Nanobody design review: the bacterial addiction module toxin RelE

The nanobody covered a patch of RelE where a helix end, several loops and neighbouring strands meet, presenting a mix of aromatic, polar and acidic side chains.

Target sequence: MSFKIIPTGHFKDQVRSLMRKYPRIRQDLRELDRILRENPYAGVSLGQHAHKLRLGSADMARGKRGGYRVITYVNDGAGKIRLLTIYAKPRKADISDAEIKYILEKEGML

Starting binder sequence: DVQLQESGGGLVQAGGSLRLSCAASGSILSLIAIGWWRQAPGKEREFVARITKDGSIALADSVKGRFTISIDSAENTLALQMNRLKPEDTAVYYCFAWRGRQYWGQGTQVTVSS

Structure prediction before any mutation:
């Protein structure tokens, strides 16, 4: 079984918003795809099947420490990796458990 | 290639406990994830539990609070402790691992009688 990588509507909206300031985000997302195909569980566990992955940005001067944070949700039984959201560290300090729960509820995953 | 061998299956009364073990041919710590799936007669294989290299654990809702997954790195084995077993837990239990691709054991039968 291989995992399918599925962006949520929320993730797509965040990419569209970020693209206005970080036009090479599409290049960075290709790297995200490679990382997750090699390791579906990449990043730090947040519990409830979720992980926070650091993703380098071609547009940000500070490398991966100043890049993006990507929140994923692994449904092992269905063989799916959901991309829940993405945010830029310079523009957002961190994501809360409440925000993760909200995204999951909006996508019908709770 | 990763070779997986399950053991510890058997017959147990409802409310009882069993401990399954899975031996891996290579270092279990080199695997991205290792875990358990099960298949009841006439049903599709379903996810039970897994643990990742970084220690992240996921369990199926139907087994939360009853099953515990763990790795014994010294013995190079994966364990599934199954408590408060129900007839619905009757299935062939498969060890499963991920390292660039999926690997499966042959399965061990668990039968829970009422």
């Amino acid at each position: 079984m291989s995992f399918k990588i599925i962006p949520t509507g929320h993730f797509k909206d965040q990419v569209r918003s970020l693209m206005r300031k970080y036009p090479r985000i599409r290049q960075d997302l290709r790297e995200l795809d490679r990382i997750l195909r090699e390791n579906p569980y990449a990043g730090v566990s947040l519990g409830q099947h979720a992980h926070k992955l650091r993703l380098g940005s071609a547009d940000m001067a500070r490398g991966k420490r100043g890049g993006y944070r990507v929140i994923t949700y692994v449904n092992d039984g269905a063989g799916k990796i959901r991309l829940l959201t993405i945010y830029a560290k310079p523009r957002k300090a961190d994501i809360s458990d409440a925000e993760i729960k909200y995204i999951l509820e909006k996508e019908g995953m709770l | 290639d990763v070779q997986l061998q399950e053991s510890g299956g058997g017959l147990v009364q409802a409310g009882g406990s069993l401990r399954l073990s899975c031996a891996a041919s290579g270092s279990i710590l080199s695997l991205i994830a290792i875990g358990w799936w099960r298949q009841a007669p006439g049903k599709e294989r379903e996810f039970v539990a897994r643990i990742t290299k970084d220690g992240s654990i996921a369990l199926a809702d139907s087994v939360k609070g009853r099953f515990t997954i763990s790795i014994d790195s010294a013995e190079n084995t994966l364990a599934l402790q199954m408590n408060r077993l129900k007839p619905e837990d009757t299935a062939v239990y498969y060890c499963f691992a991920w390292r660039g691709r999926q690997y499966w054991g042959q399965g061990t039968q668990v039968t829970v009688s009422s």

All structures and effects described here were computed rather than measured. Numbering runs sequentially along each chain and follows no antibody scheme. Each candidate was built on the running best and compared with it.

The first candidate combined I32T in CDR1 with T52I and A58E in CDR2. Binder I32 had rested on target N39 and Y41, T52 on target Y41, and A58 had only grazed target H49 and D76. Predicted binding improved, and all three mutations were kept. The pose shifted, and E58 lay along target G47, Q48 and H49, hydrogen bonding to the backbone of the latter two. T32 and I52 both touched target Y41, while binder R50 gained a hydrogen bond to target H49. The reach of glutamate plausibly helped, though its effect was not isolated.

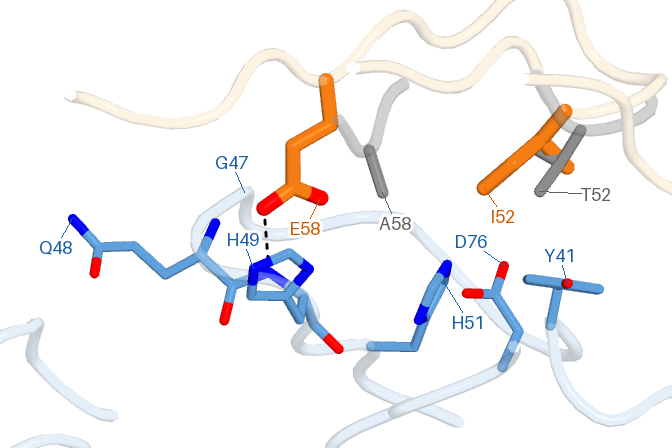
A58E and T52I near target Y41, Q48 and H49, with old side chains gray, new ones orange and target residues blue. In every panel, a dashed line is a polar contact in that particular model; the discussion ignores those that don't recur across predictions.

Next came R50I, S56F and E58D. Binder R50 had formed a salt bridge with target D76 besides its bond to H49, S56 had brushed target S45, and E58 had held the target backbone. Modelled affinity fell sharply, and no reliable pose emerged. Losing the salt bridge may have contributed.

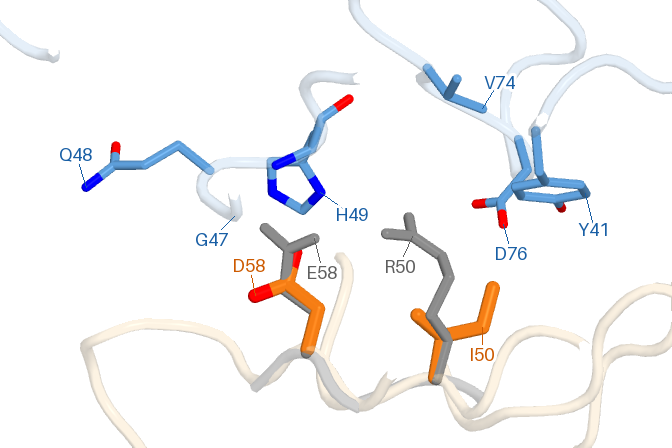
E58D and R50I overlaid on the earlier pose, near target Q48, H49 and D76.

I52E alone changed a residue that had leaned on target Y41. It boosted predicted binding and was carried forward. E52 kept that contact and added a hydrogen bond to target H51, while binder R50 also settled against target Y41. Glutamate probably suited the site because its carbon stem could lie on the ring while its tip reached the histidine.

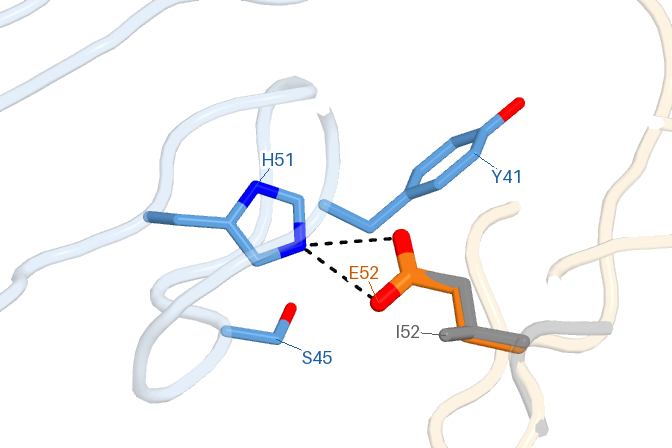
I52E beside target Y41, S45 and H51.

T32D, A33L, S56H and F96Y followed. Binder T32 and A33 had contacted target Y41, S56 had skimmed target S45, and F96 in CDR3 had sat against target D76. Computed binding was severely impaired, leaving no dependable pose. Larger side chains at 33 and 96 might have crowded the interface.

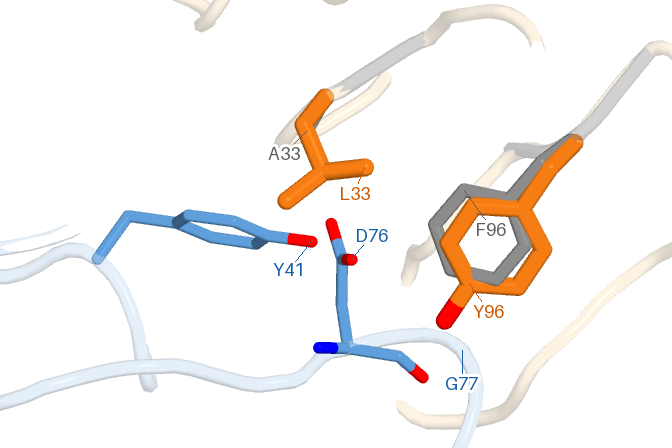
F96Y and A33L overlaid on the earlier pose, near target Y41, D76 and G77.

G55R altered a CDR2 glycine with no steady target contact. With it introduced, predicted affinity dropped steeply and the binder could not be placed with confidence. The contacts did not explain this, although glycine allows backbone angles that the loop may have needed with its existing neighbours.

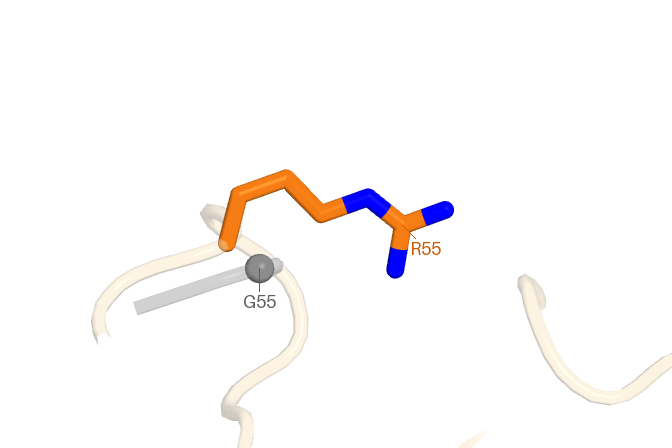
G55R, with no target residue close enough to draw.

Another candidate carried E52I, E58Q and R101F. Binder E52 had bonded to target H51, E58 to the backbone of target Q48 and H49, and R101 in CDR3 had scarcely reached target M1. The set reduced predicted binding. I52 lost the histidine bond, Q58 exchanged its hold on target H49 for a bond to target S45, and F101 rested on target M1. The new contacts apparently did not make up for those lost.

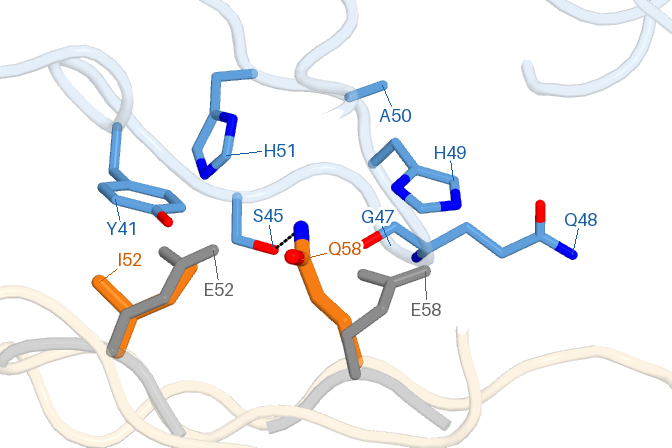
E58Q and E52I near target Y41, S45, Q48, H49 and H51.

E52R, F96R and Q102L were tried together. Binder E52 had engaged target Y41 and H51, F96 had touched target D76, and Q102 in CDR3 had bonded to the backbone of target D76 and G77. Modelled binding was greatly impaired, and the pose became uncertain. Leucine cannot make side-chain hydrogen bonds, and the arginines may have fitted poorly.

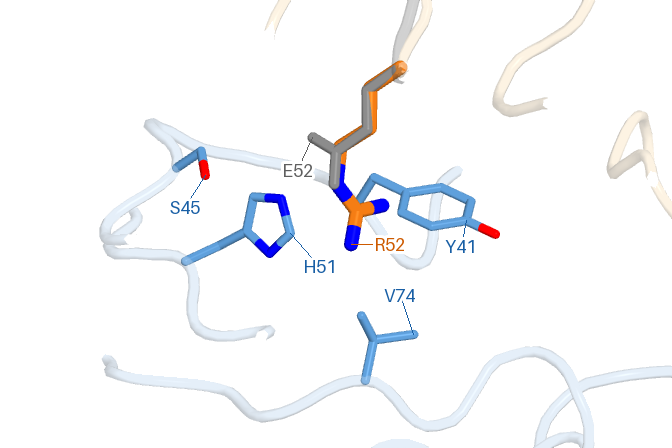
E52R overlaid on the earlier pose, near target Y41, S45 and H51.

The next candidate joined D54G, G55R and S56V with Q102Y. Binder D54 and G55 had made no lasting contact, S56 had grazed target S45, and Q102 had bonded to the target backbone at D76 and G77. Predicted affinity rose, and all four mutations entered the running best. Y102 nestled among target F3, Y41, D76 and G79, hydrogen bonding to Y41. Binder W37 gained a bond to target D76 and W98 to the backbone of target E38, while T32 left target Y41.

The tyrosine plausibly filled space that glutamine could not, but it was not tested separately. The mutated CDR2 residues gained no contacts. G55R was tolerated here, perhaps because the new glycine at 54 restored the loop's flexibility.

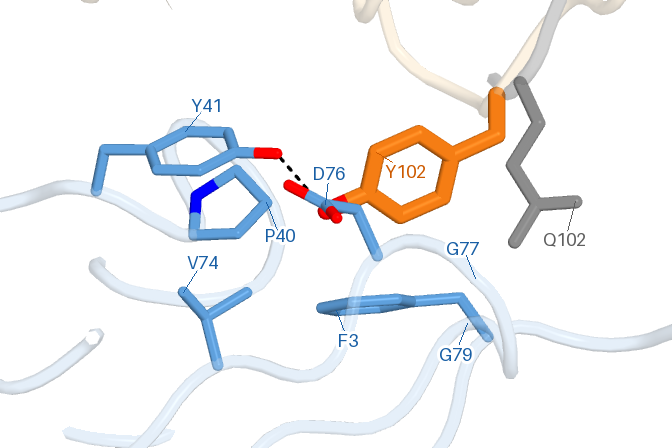
Q102Y among target F3, Y41, D76 and G79.

R50N, E52K, F96L and Y102R came next. Binder R50, F96 and Y102 had all met target D76, and E52 had bonded to target H51. The combination strongly reduced computed binding and gave no trustworthy pose. It removed the salt-bridging arginine, reversed a charge and discarded aromatic rings, any of which could have mattered.

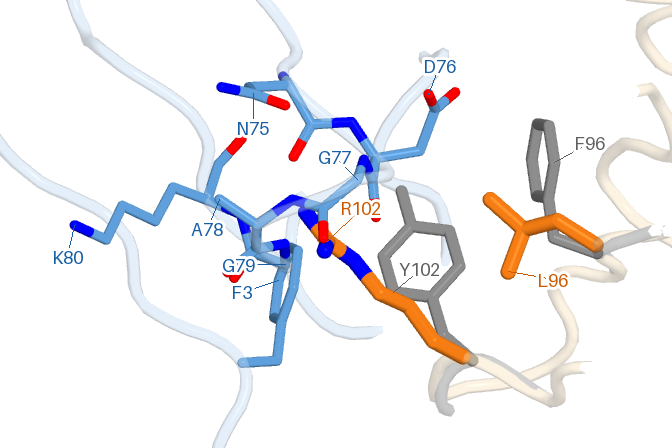
Y102R and F96L overlaid on the earlier pose, near target F3, D76 and G79.

W98Q replaced the CDR3 tryptophan that had covered target F3 and P40 and bonded to the backbone of target E38. Predicted binding was badly impaired, with no settled pose. Glutamine can also donate a hydrogen bond, so the broad nonpolar face of the indole was probably what this patch needed.

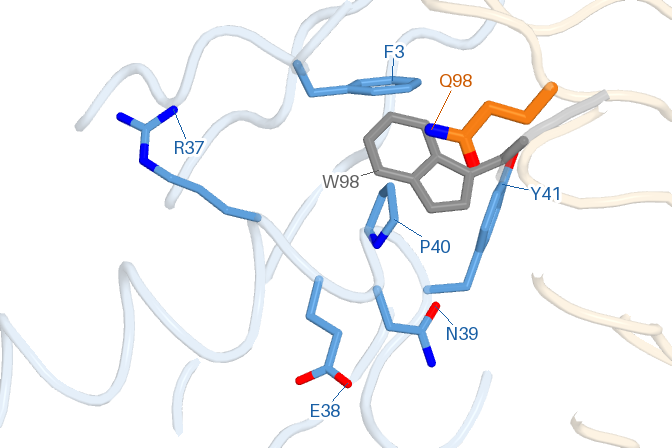
W98Q near target F3, E38 and P40.

R50Y, K53H and E58T all lay in CDR2. Binder R50 had engaged target Y41, H49 and D76, K53 had brushed target N39, and E58 had lined target G47 to H49. Expected affinity fell a long way, and no clear pose was found. Tyrosine lacks arginine's charge and threonine lacks glutamate's reach, so both sets of polar contacts may have suffered.

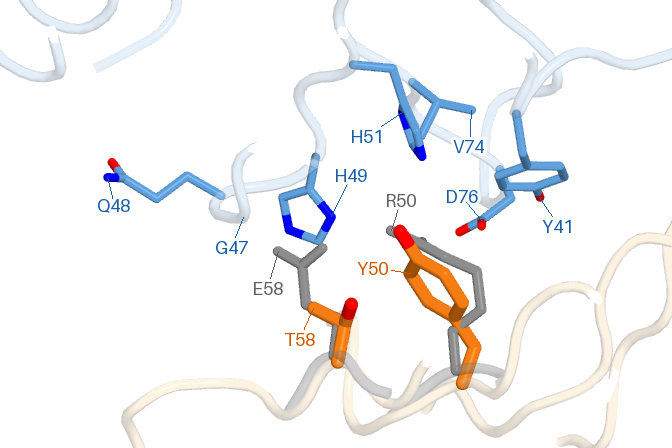
R50Y and E58T overlaid on the earlier pose, near target Y41, Q48, H49 and D76.

Y102P changed only the residue seated among target F3, Y41, D76 and G79. In this binder, it greatly reduced predicted binding. P102 touched just target M1, binder W37 lost its hold on target D76, and W98 lost its bond to target E38. Removing the ring likely left a gap, although proline may also have distorted CDR3.

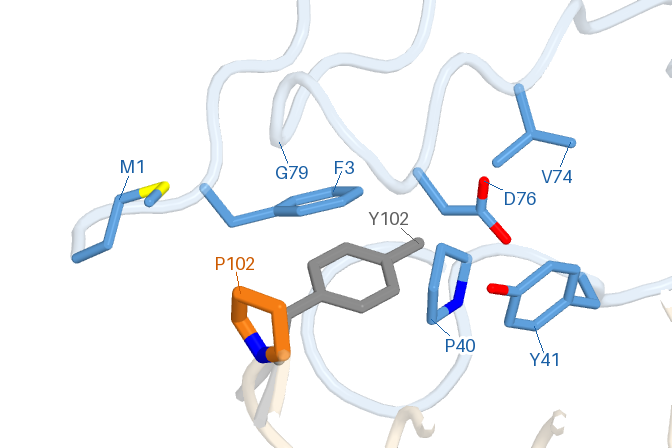
Y102P near target M1, F3, Y41 and D76.

A33L, K53N and V56I followed. Binder A33 had sat against target Y41, while K53 and V56 had lightly touched target N39 and S45, respectively. Modelled binding was heavily impaired, without a credible pose. Both candidates containing A33L fared this way, suggesting little room beside target Y41, though neither isolated it.

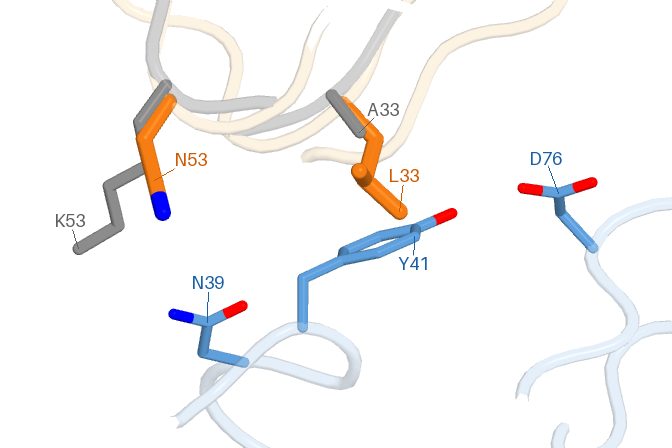
A33L and K53N overlaid on the earlier pose, near target N39, Y41 and D76.

Then came E58I, F96H and Y102N. Binder E58 had bonded to the backbone of target Q48 and H49, F96 had met target D76, and Y102 had spanned target F3, Y41, D76 and G79. Computed affinity fell markedly, and the placement was unreliable. Isoleucine's inability to make those bonds and asparagine's small size were both plausible causes.

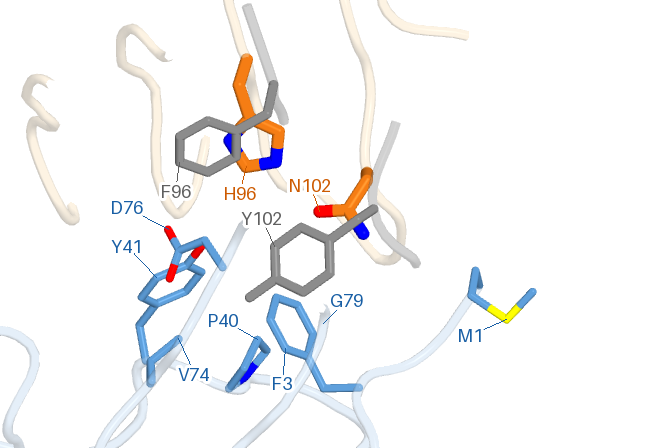
Y102N and F96H near target F3, Y41 and D76.

A further candidate bore T32S, R50N, E58L and W98Y. Binder T32 had touched target N39, R50 had paired with target D76, E58 had followed target G47 to H49, and W98 had covered target F3 and P40. These mutations sharply reduced predicted binding and left the pose unresolved. Polar and aromatic contacts were probably weakened together.

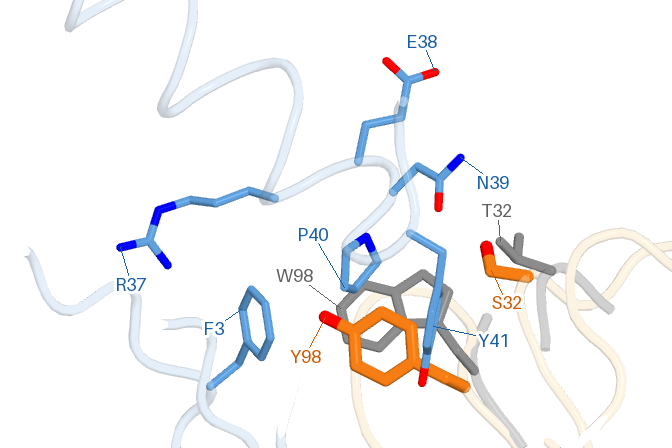
W98Y and T32S overlaid on the earlier pose, near target F3, N39 and P40.

T32N, R50F, K53P and F96H were also combined. Binder T32 and, faintly, K53 had contacted target N39, while R50 and F96 had met target D76. Binding was predicted to be severely impaired, with no firm pose. The lost charge at 50 or a proline constraining CDR2 could have been responsible.

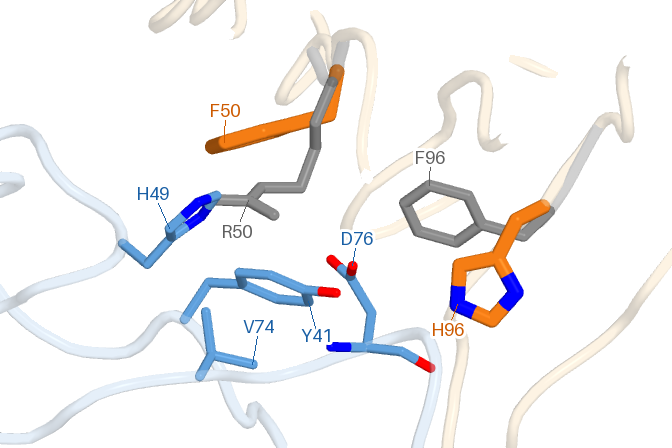
R50F and F96H overlaid on the earlier pose, near target Y41, H49 and D76.

I34V shortened a CDR1 residue that had no consistent target contact. Modelled affinity held about steady, and the running best was unchanged. V34 likewise stayed off the target, presumably making this a minor change inside the binder's fold.

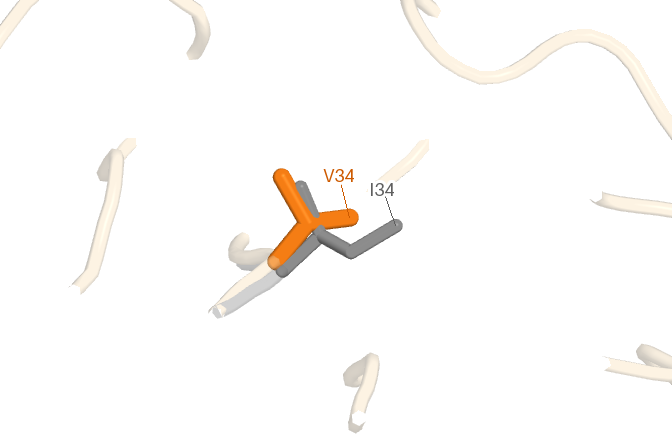
I34V, with no target residue near enough to show.

K53N, E58D, W98F and Y102Q were introduced together. Binder K53 had grazed target N39, E58 had lined target G47 to H49, W98 had engaged target F3, E38 and P40, and Y102 had bonded to target Y41 while filling the space beside it. The set greatly reduced predicted binding. N53 remained peripheral, and D58 kept the backbone bonds with less packing. F98 retained nonpolar contact but lost the bond to target E38, and Q102 bonded only to the backbone of target D76. Binder W37 and R50 lost their hydrogen bonds to target D76 and H49, respectively. The smaller side chains seemed to loosen the fit in several places.

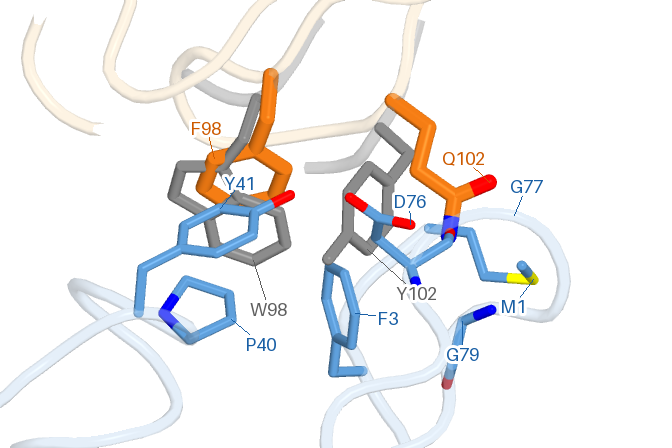
Y102Q and W98F near target F3, P40, Y41 and D76.

The best design overall was the eighth candidate, carrying I32T, T52E, D54G, G55R, S56V, A58E and Q102Y relative to the start. Its predicted binding was far better than the starting binder's, and its interface was modelled with moderate confidence.

Final binder sequence: DVQLQESGGGLVQAGGSLRLSCAASGSILSLTAIGWWRQAPGKEREFVARIEKGRVIELADSVKGRFTISIDSAENTLALQMNRLKPEDTAVYYCFAWRGRYYWGQGTQVTVSS

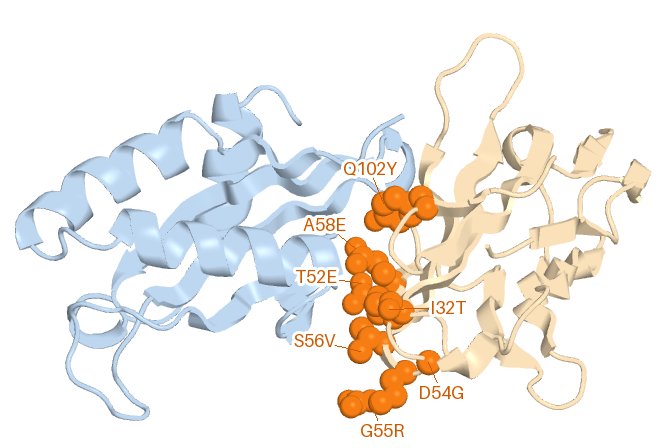
The whole final complex, with the target pale blue, the binder pale orange and side chains that differ from the start as orange spheres.

On the CDR2 side of the binder, the predictions favored long, charged side chains: arginine at 50 to pair with target D76, glutamate at 52 to reach target H51, and glutamate at 58 to bond to the backbone of target Q48 and H49. In CDR3 they favored large aromatics able to hydrogen bond, with tryptophan at 98 over target F3 and P40 and tyrosine at 102 beside target Y41. Binder W37 and F96 supported these around target D76, and a small A33 sat against target Y41. The evidence was most direct at 52, 98 and 102, which were each mutated alone.

The predictions argued against giving up the rings at 98 or 102, or placing arginine at 55 without the mutations that accompanied it. Less certainly, because these changes came only in combinations, they also disfavored replacing binder R50, E58 or F96, putting a positive charge at 52, and enlarging A33.